Reading a nanobody interface on a bacterial Rieske (2Fe-2S) protein, one side chain at a time

The target is a bacterial Rieske protein, a member of the electron-transfer family that holds a 2Fe-2S cluster, and the binder is a nanobody. Structures and binding outcomes here are all computed; none of them has been measured. Residue numbers simply count along each chain as shown, so they won't match the usual antibody schemes.

Target sequence: MADRDESASTRRHLLTTASKVGMALGLVASYGTCGYVGYAYVRPRPGKKARLFVTELASLKAGDALDFVLPNGAKVAIARRGEGDDAESFVALSSVCPHLGCQVHWEAAKERFFCPCHNGTFDAAGQPTGGPPKADGTPLVRYPLVVEHGLLFLEVDEEALS
Starting nanobody: QVKLQESGGGLVQPGGSLRLSCASSVPVRKFFRTGWYRQAPGKQRELVAGITGGGTAYYADSVKGRFTISRDDAKNTVFLQMNSLTTEDTAVYYCNAMLFRGDSLEDYWGQGTQVTVSS

Here is the predicted structure of the unmutated complex.
């Protein structure tokens, strides 16, 4: 009689404990999942990126540049800095003057970018050197570049393509 | 550390020629641009000629057709051949190199060499 009561009580206690553990694990998983989803929803996200094919590395010599046109019509000056084959061997500068949005162009004989709208000037690195851009301290915008398998890509935010 | 050393300056008659040399401690093809500037007394320093790391040359309008920039990559040396010199070419000539360090563009200068065109 007592041994059966003890065995039934022990089995009931084990089942109750297993149920409590199962419910606790379920609650932890549920709150953990909700917490993760909440964290993932509110955390800062990198913007979506698009990679646009520019050229083969071999077609652009060091110190030379090309104009690349984004789908939205904006122009980017892309130059090869030196002999390397990595992304750091290149630079991509917006050809849009930050003052009024005019098109800048490279003047080799003066070693500068020139904006004709208000005579803004920038050096080869896109740093302002004269005119309204110098007064504002605003350089030409840079775009990230990626090199894969001897191909050069321009990395842009998808919103900038709109 | 980048070091640039000019040579070949001197006194020459009008219509004469000189060849300037700039020896670099760094391979010239690694620079974004290597070039020659000049500064006459009482004037601002001005670009004379430049050559990119890829070998593309460009010139100031005042020297086009008379001056030629070239380089010898094996010797890490850039040359400026100056022909048909006039007294207006009298100046201190500086070798300059531009090198990207990360996103920064750094200029390196030689000490300069005097060119005097006089009869």
């Amino acid at each position: 009689m007592a041994d059966r009561d003890e065995s039934a009580s022990t089995r009931r206690h084990l089942l109750t404990t297993a149920s409590k553990v199962g419910m606790a694990l379920g609650l932890v998983a549920s709150y953990g999942t909700c917490g993760y989803v909440g964290y993932a929803y509110v955390r800062p996200r990198p913007g979506k990126k698009a990679r646009l094919f520019v050229t083969e590395l071999a077609s652009l010599k060091a110190g030379d540049a090309l104009d690349f046109v984004l789908p939205n019509g904006a122009k980017v000056a892309i130059a090869r800095r030196g002999e390397g084959d990595d992304a750091e061997s290149f630079v991509a500068l917006s050809s849009v003057c930050p003052h009024l949005g005019c098109q800048v162009h490279w003047e080799a004989a003066k070693e500068r970018f020139f904006c004709p709208c208000h005579n803004g000037t920038f050096d080869a690195a896109g740093q302002p050197t004269g005119g309204p851009p110098k007064a504002d301290g605003t350089p030409l915008v840079r775009y990230p570049l990626v090199v894969e398998h001897g191909l050069l890509f321009l990395e842009v935010d998808e919103e900038a393509l709109s | 550390q980048v070091k640039l050393q000019e040579s070949g300056g001197g006194l020459v008659q009008p219509g004469g020629s000189l060849r300037l040399s700039c020896a670099s401690s760094v391979p010239v093809r690694k620079f974004f641009r290597t070039g020659w500037y000049r500064q006459a007394p009482g004037k601002q320093r001005e670009l004379v000629a430049g050559i990119t790391g890829g070998g593309t040359a460009y010139y100031a309008d005042s020297v086009k057709g008379r001056f030629t920039i070239s380089r010898d990559d094996a010797k890490n040396t850039v040359f400026l051949q100056m022909n048909s010199l006039t007294t207006e070419d009298t100046a201190v000539y500086y070798c300059n190199a531009m090198l990207f360090r990360g996103d920064s563009l750094e200029d390196y200068w030689g000490q300069g060499t005097q060119v005097t065109v006089s009869s």

The chemical problem is a mixed surface. The target offers small, greasy patches (A62, A79, V91, A108, A109, A124, A125) interleaved with positive charges (R80, R81, R142) and negative ones (D64, E83, E111, D123). A binder has to cover the patches without putting the wrong charge beside a charged neighbour.

The starting nanobody spreads the work out. In CDR1, F32 lies against G63, R81 and A124. In CDR2, T52 and G54 both hydrogen-bond to the backbone of A62, while T56 bonds to D64. In CDR3, F100 covers R81 and A125, D103 forms salt bridges with R81 and R142, and L105 rests on A124. Framework residues Y37 and L47, with Y58 from CDR2, meet E111. Each variant below is compared with the baseline, meaning the best design so far.

1. The effect of L105I on binding, judged against the baseline, is predicted to be an improvement. In CDR3, L105 touches only A124 of the target; I105 touches A124 and A125. Nearby, the backbone of D103 gains a hydrogen bond to Q127, but D103 loses its salt bridge with R81 and F32 loses A124. The two side chains are equally greasy and equal in size, so the likeliest benefit is that the branched shape suits this alanine patch. L105I joins the baseline.

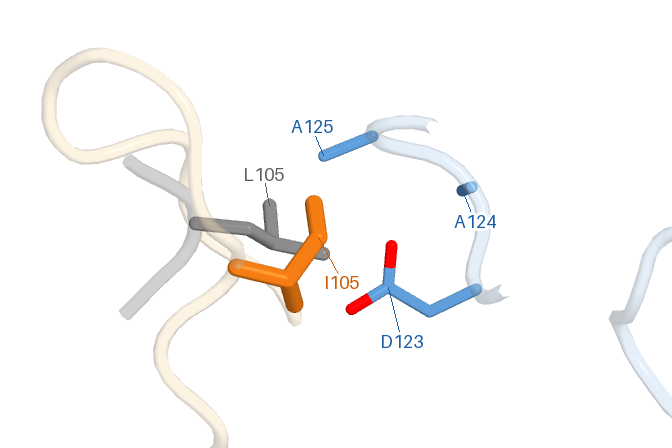
L105I in close-up, with the old side chain gray, the new one orange and target residues D123, A124 and A125 blue. Here and below, any dashes link polar atoms that lie close in one sampled model; some don't hold up in repeat predictions, and the text doesn't count them.

2. T52D in the binder is expected to lower affinity for the target by a large margin. In the baseline, the T52 side chain in CDR2 hydrogen-bonds to the backbone of A62 and sits against G63. For D52 the model gives no dependable placement, so no replacement contacts can be claimed. One plausible problem is the new negative charge in a neighbourhood that includes the target's own D64. The baseline keeps T52.

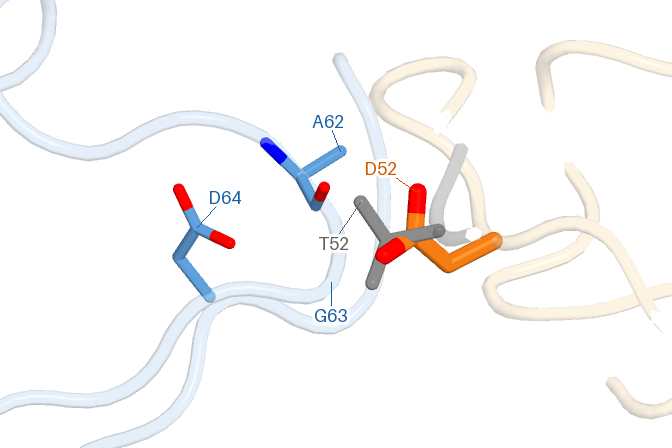
T52D in close-up, with target residues A62, G63 and D64.

3. With T52N, the predicted affinity of the binder for the target falls, again by a lot. The same bond to A62 and the same contact with G63 are at stake, and N52 can't be placed reliably either. Asparagine is polar but uncharged, so charge can't be the whole story at this position. It is also bulkier than threonine, which may be harder to fit here. T52 stays.

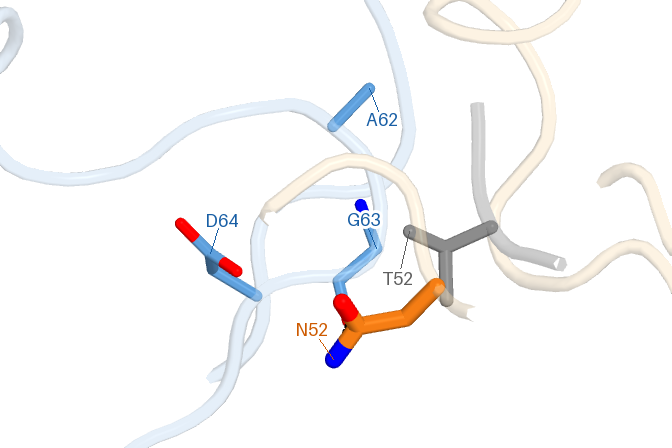
T52N in close-up, with target residues A62, G63 and D64.

4. Predicted binding by the T52L variant trails that of the baseline by a wide gap. Leucine can't make a side-chain hydrogen bond, so the T52 link to the A62 backbone has no substitute. The model finds no settled position for L52, leaving its contact with G63 uncertain too. The lost polarity is a reasonable suspect. T52 stays again.

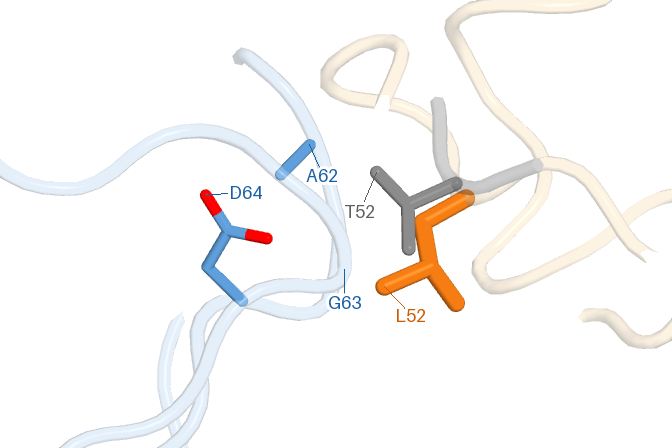
T52L in close-up, with target residues A62, G63 and D64.

5. Carrying F32V, the binder is predicted to bind far worse than the baseline. In CDR1, F32 lies over G63 and R81 of the target. Valine is still greasy, but it is much smaller and has no aromatic ring, and its position in the model is unreliable. The likely cost is lost contact surface. F32 is retained.

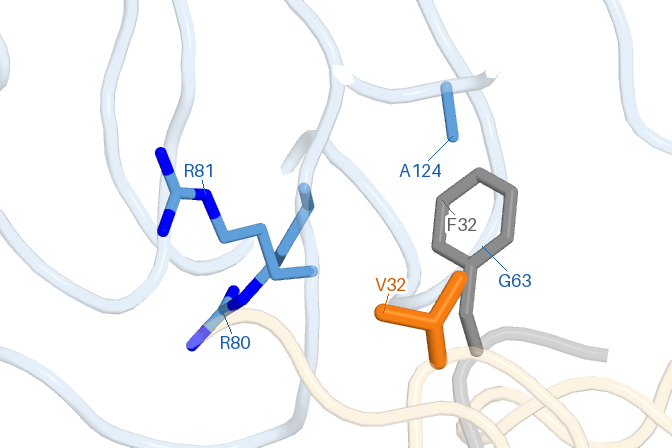
F32V in close-up, with target residues G63, R80, R81 and A124.

6. The effect of F100R on binding, judged against the baseline, is predicted to be a large reduction. F100, in CDR3, covers R81, V91 and A125 on the target. R100 has no trustworthy placement. The swap trades an aromatic ring for a positive charge in a spot that already holds the target's R81, so repulsion, along with poorer cover for V91 and A125, is a sensible inference. F100 is retained.

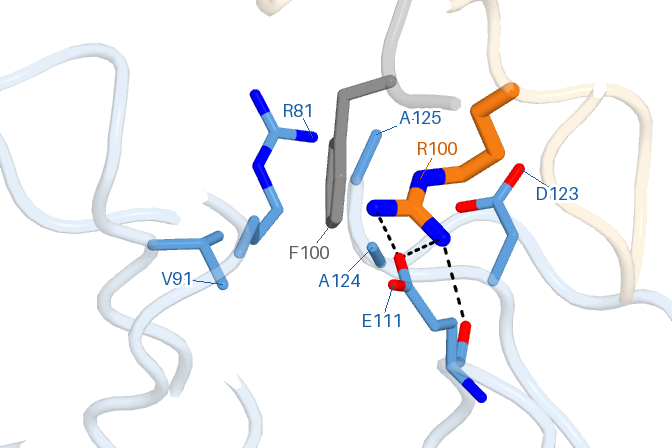
F100R in close-up, with target residues R81, V91, E111, D123, A124 and A125.

7. M98W in the binder is expected to raise affinity for the target. M98, in CDR3, touches only E111. W98 keeps that contact and adds W106 and A124, both on the target. A large aromatic side chain can cover more surface than methionine, which probably accounts for the gain. M98W joins L105I in the baseline.

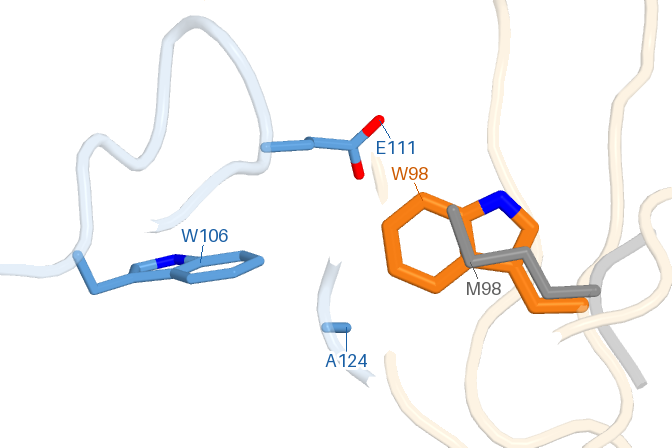
M98W in close-up, with target residues W106, E111 and A124.

8. With T52N, now tried beside W98, the predicted affinity of the binder for the target falls, though this time the loss is plain rather than large. T52 in this baseline touches G63 but shows no bond to A62. N52 can now be placed: it touches G63 and its side chain hydrogen-bonds to the G63 backbone. On paper that is a gain, so the listed contacts don't explain the drop. The baseline is unchanged.

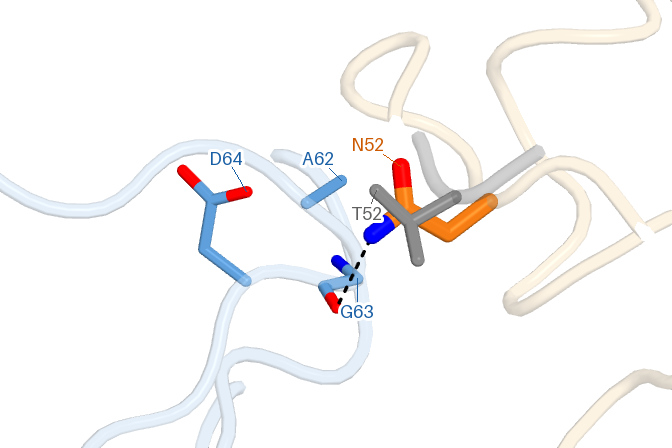
T52N beside W98 in close-up, with target residues A62, G63 and D64.

9. Predicted binding by the G53T variant resembles that of the baseline. G53, in CDR2, only grazes A62 of the target, whereas T53 rests firmly against it. F100 also picks up A124, but R29 loses E83 and W98 loses E111. The gains and losses may simply offset each other. G53 stays.

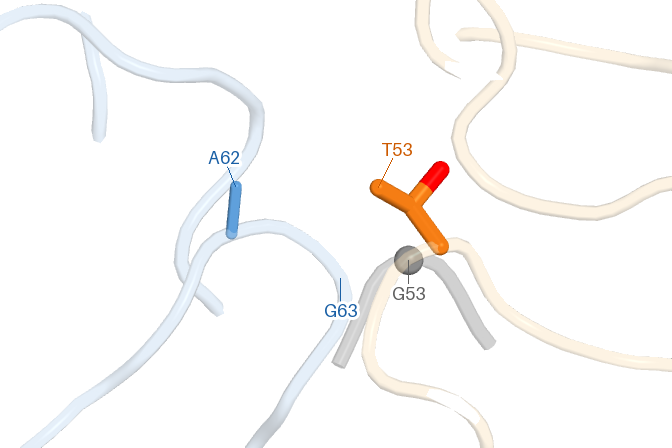
G53T in close-up, with target residues A62 and G63.

10. Carrying G54N, the binder is predicted to bind far worse than the baseline. G54, in CDR2, pairs backbone to backbone with A62. N54 keeps that bond, and its side chain adds a hydrogen bond and close contact with D64. More contacts, yet a much poorer prediction: the contacts can't explain it. Intolerance of any side chain at this tight spot is possible, but that is only a guess. G54 stays.

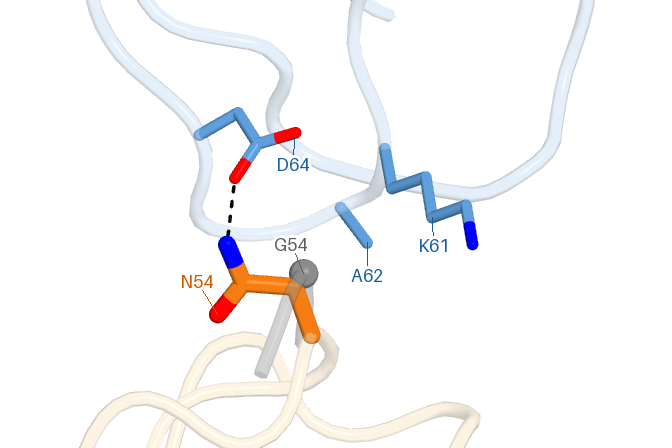
G54N in close-up, with target residues K61, A62 and D64.

11. The effect of L99R on binding, judged against the baseline, is predicted to be an improvement. Neither L99 nor R99, in CDR3, holds a steady contact with the target. The changes are elsewhere: Y37 packs against E111, Q44 hydrogen-bonds to K110, and L47 pairs backbone to backbone with A109, while R29 loses E83 and both Y58 and W98 lose packing on E111. How R99 would bring this about isn't clear from the contacts. L99R joins L105I and M98W in the baseline.

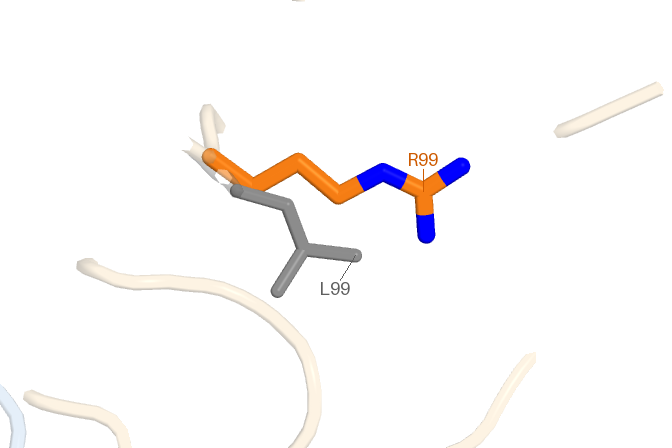
L99R in close-up, with no target residue near enough to be drawn.

12. T52N in the binder, tried once more with R99 in place, is expected to leave affinity for the target roughly intact. T52 here bonds to the A62 backbone and touches G63; N52 bonds to the G63 backbone instead and keeps the G63 contact. One hydrogen bond replaces another, which fits a neutral result. Why the same swap costs more in the two earlier backgrounds remains unexplained. T52 stays.

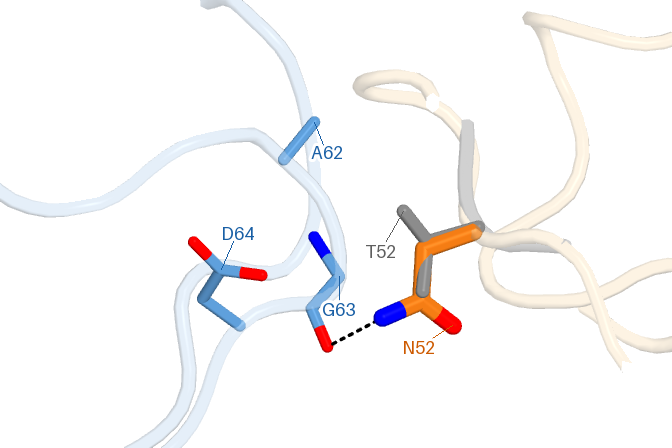
T52N beside R99 in close-up, with target residues A62, G63 and D64.

13. With F32L, the predicted affinity of the binder for the target falls sharply. F32 covers G63, A79 and R81; L32 keeps only G63. T52 gains a bond to D64, and Y58 and W98 regain packing on E111, but Q44 loses K110, L47 loses its A109 backbone pairing and F100 loses V91. Leucine is greasy but not aromatic, and its smaller surface probably can't span this patch. F32 stays.

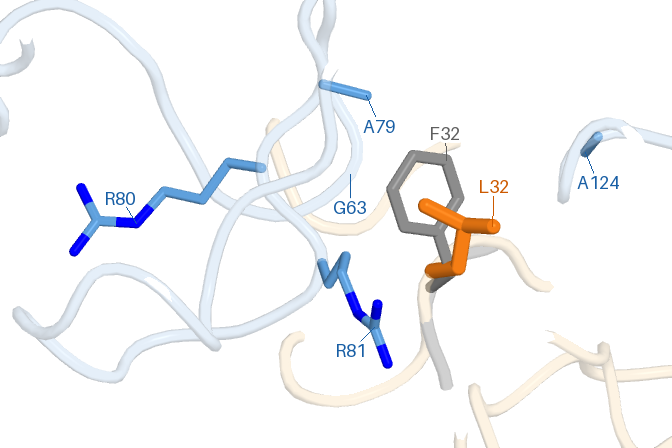
F32L in close-up, with target residues G63, A79, R80, R81 and A124.

14. Predicted binding by the G54L variant trails that of the baseline by a wide gap. The backbone pairing between G54 and A62 is no longer seen with any confidence, and L54 itself has no reliable position. Leucine is far bulkier than glycine, so crowding is a fair inference. G54 stays.

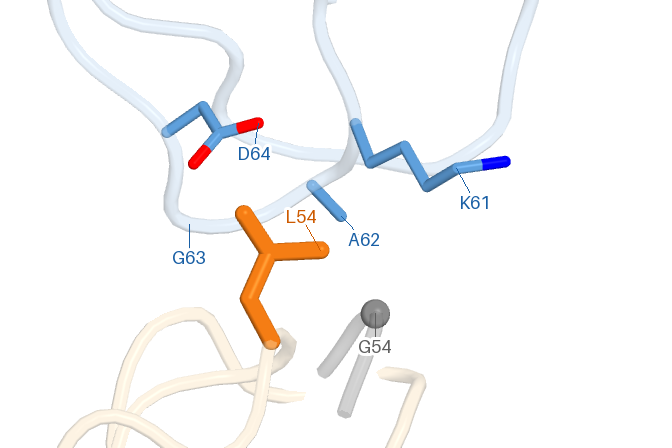
G54L in close-up, with target residues K61, A62, G63 and D64.

15. Carrying A57P, the binder is predicted to bind about as well as the baseline. Position 57, in CDR2, has no steady contact with the target before or after the swap. With nothing at the interface directly gained or lost, a flat result is unsurprising. A57 stays.

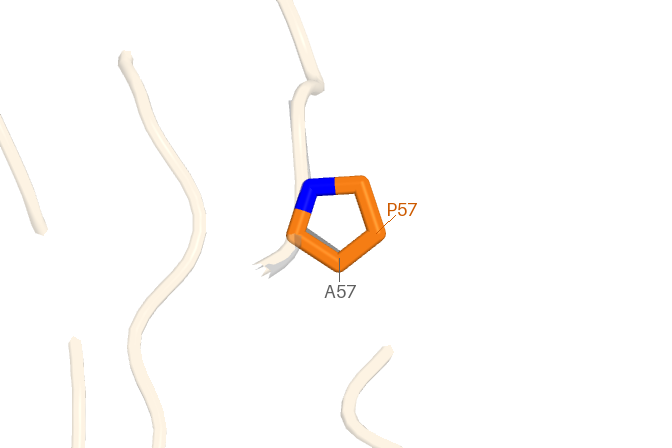
A57P in close-up, with no target residue near enough to be drawn.

16. The effect of R101K on binding, judged against the baseline, is predicted to be neutral. R101, in CDR3, has no steady contact with the target, and K101 only brushes R81. Both side chains are positively charged, so the swap changes little in a place that contributes little direct contact. R101 stays.

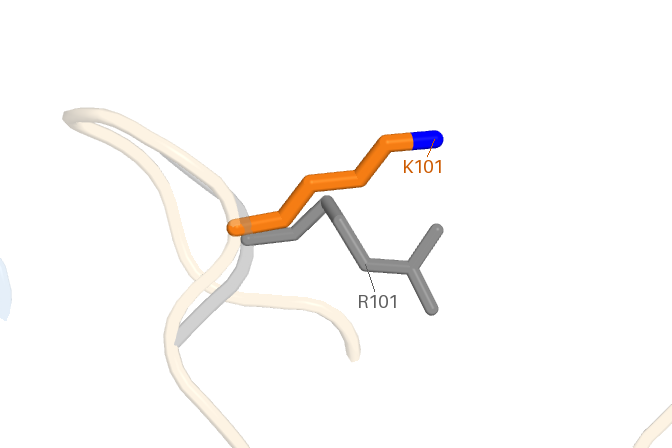
R101K in close-up, with no target residue near enough to be drawn.

The overall best is therefore the starting nanobody carrying L105I/M98W/L99R. It is predicted to bind far better than the start, though the modelled interface earns only moderate confidence.

Final nanobody: QVKLQESGGGLVQPGGSLRLSCASSVPVRKFFRTGWYRQAPGKQRELVAGITGGGTAYYADSVKGRFTISRDDAKNTVFLQMNSLTTEDTAVYYCNAWRFRGDSIEDYWGQGTQVTVSS

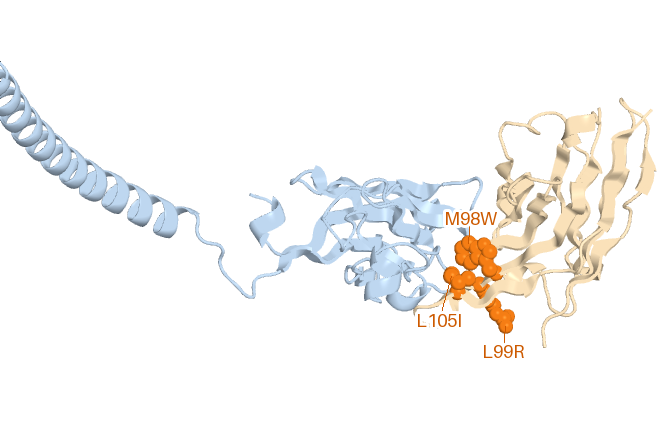
The whole final complex, with the target pale blue, the binder pale orange and the side chains that differ from the start shown as orange spheres.

What does this target want from a binder? The predictions favor broad aromatic cover in two places. Position 32 wants phenylalanine across G63, A79 and R81, since both valine and leucine fall far short. Position 100 also favors phenylalanine, over R81, V91 and the nearby alanines; arginine is the one alternative tried, and it does badly beside R81. Position 98 gains from tryptophan, which in the final model hydrogen-bonds to E111 and packs on A124. Position 105 favors isoleucine over leucine against D123, A124 and A125.

In CDR2, the predictions favor leaving G54 as glycine. Both larger side chains do much worse, even though asparagine keeps the backbone bond to A62. At position 52, threonine is the safest choice: aspartate and leucine look poor, while asparagine ranges from very costly to neutral depending on the background, so test it again whenever the rest of the loop changes.

Charge needs matching. The final model has D103 of the binder paired with R142, and R33 with E111, and those pairings look worth keeping, although neither residue was varied. R99 helps in the predictions without touching the target, so treat it as a useful observation rather than a rule. Positions 53, 57 and 101 tolerate the single swap tried at each, which makes them reasonable places to adjust other properties. The things to avoid are shrinking F32, putting positive charge at position 100, adding bulk at G54, and assuming that one more hydrogen bond always means tighter predicted binding.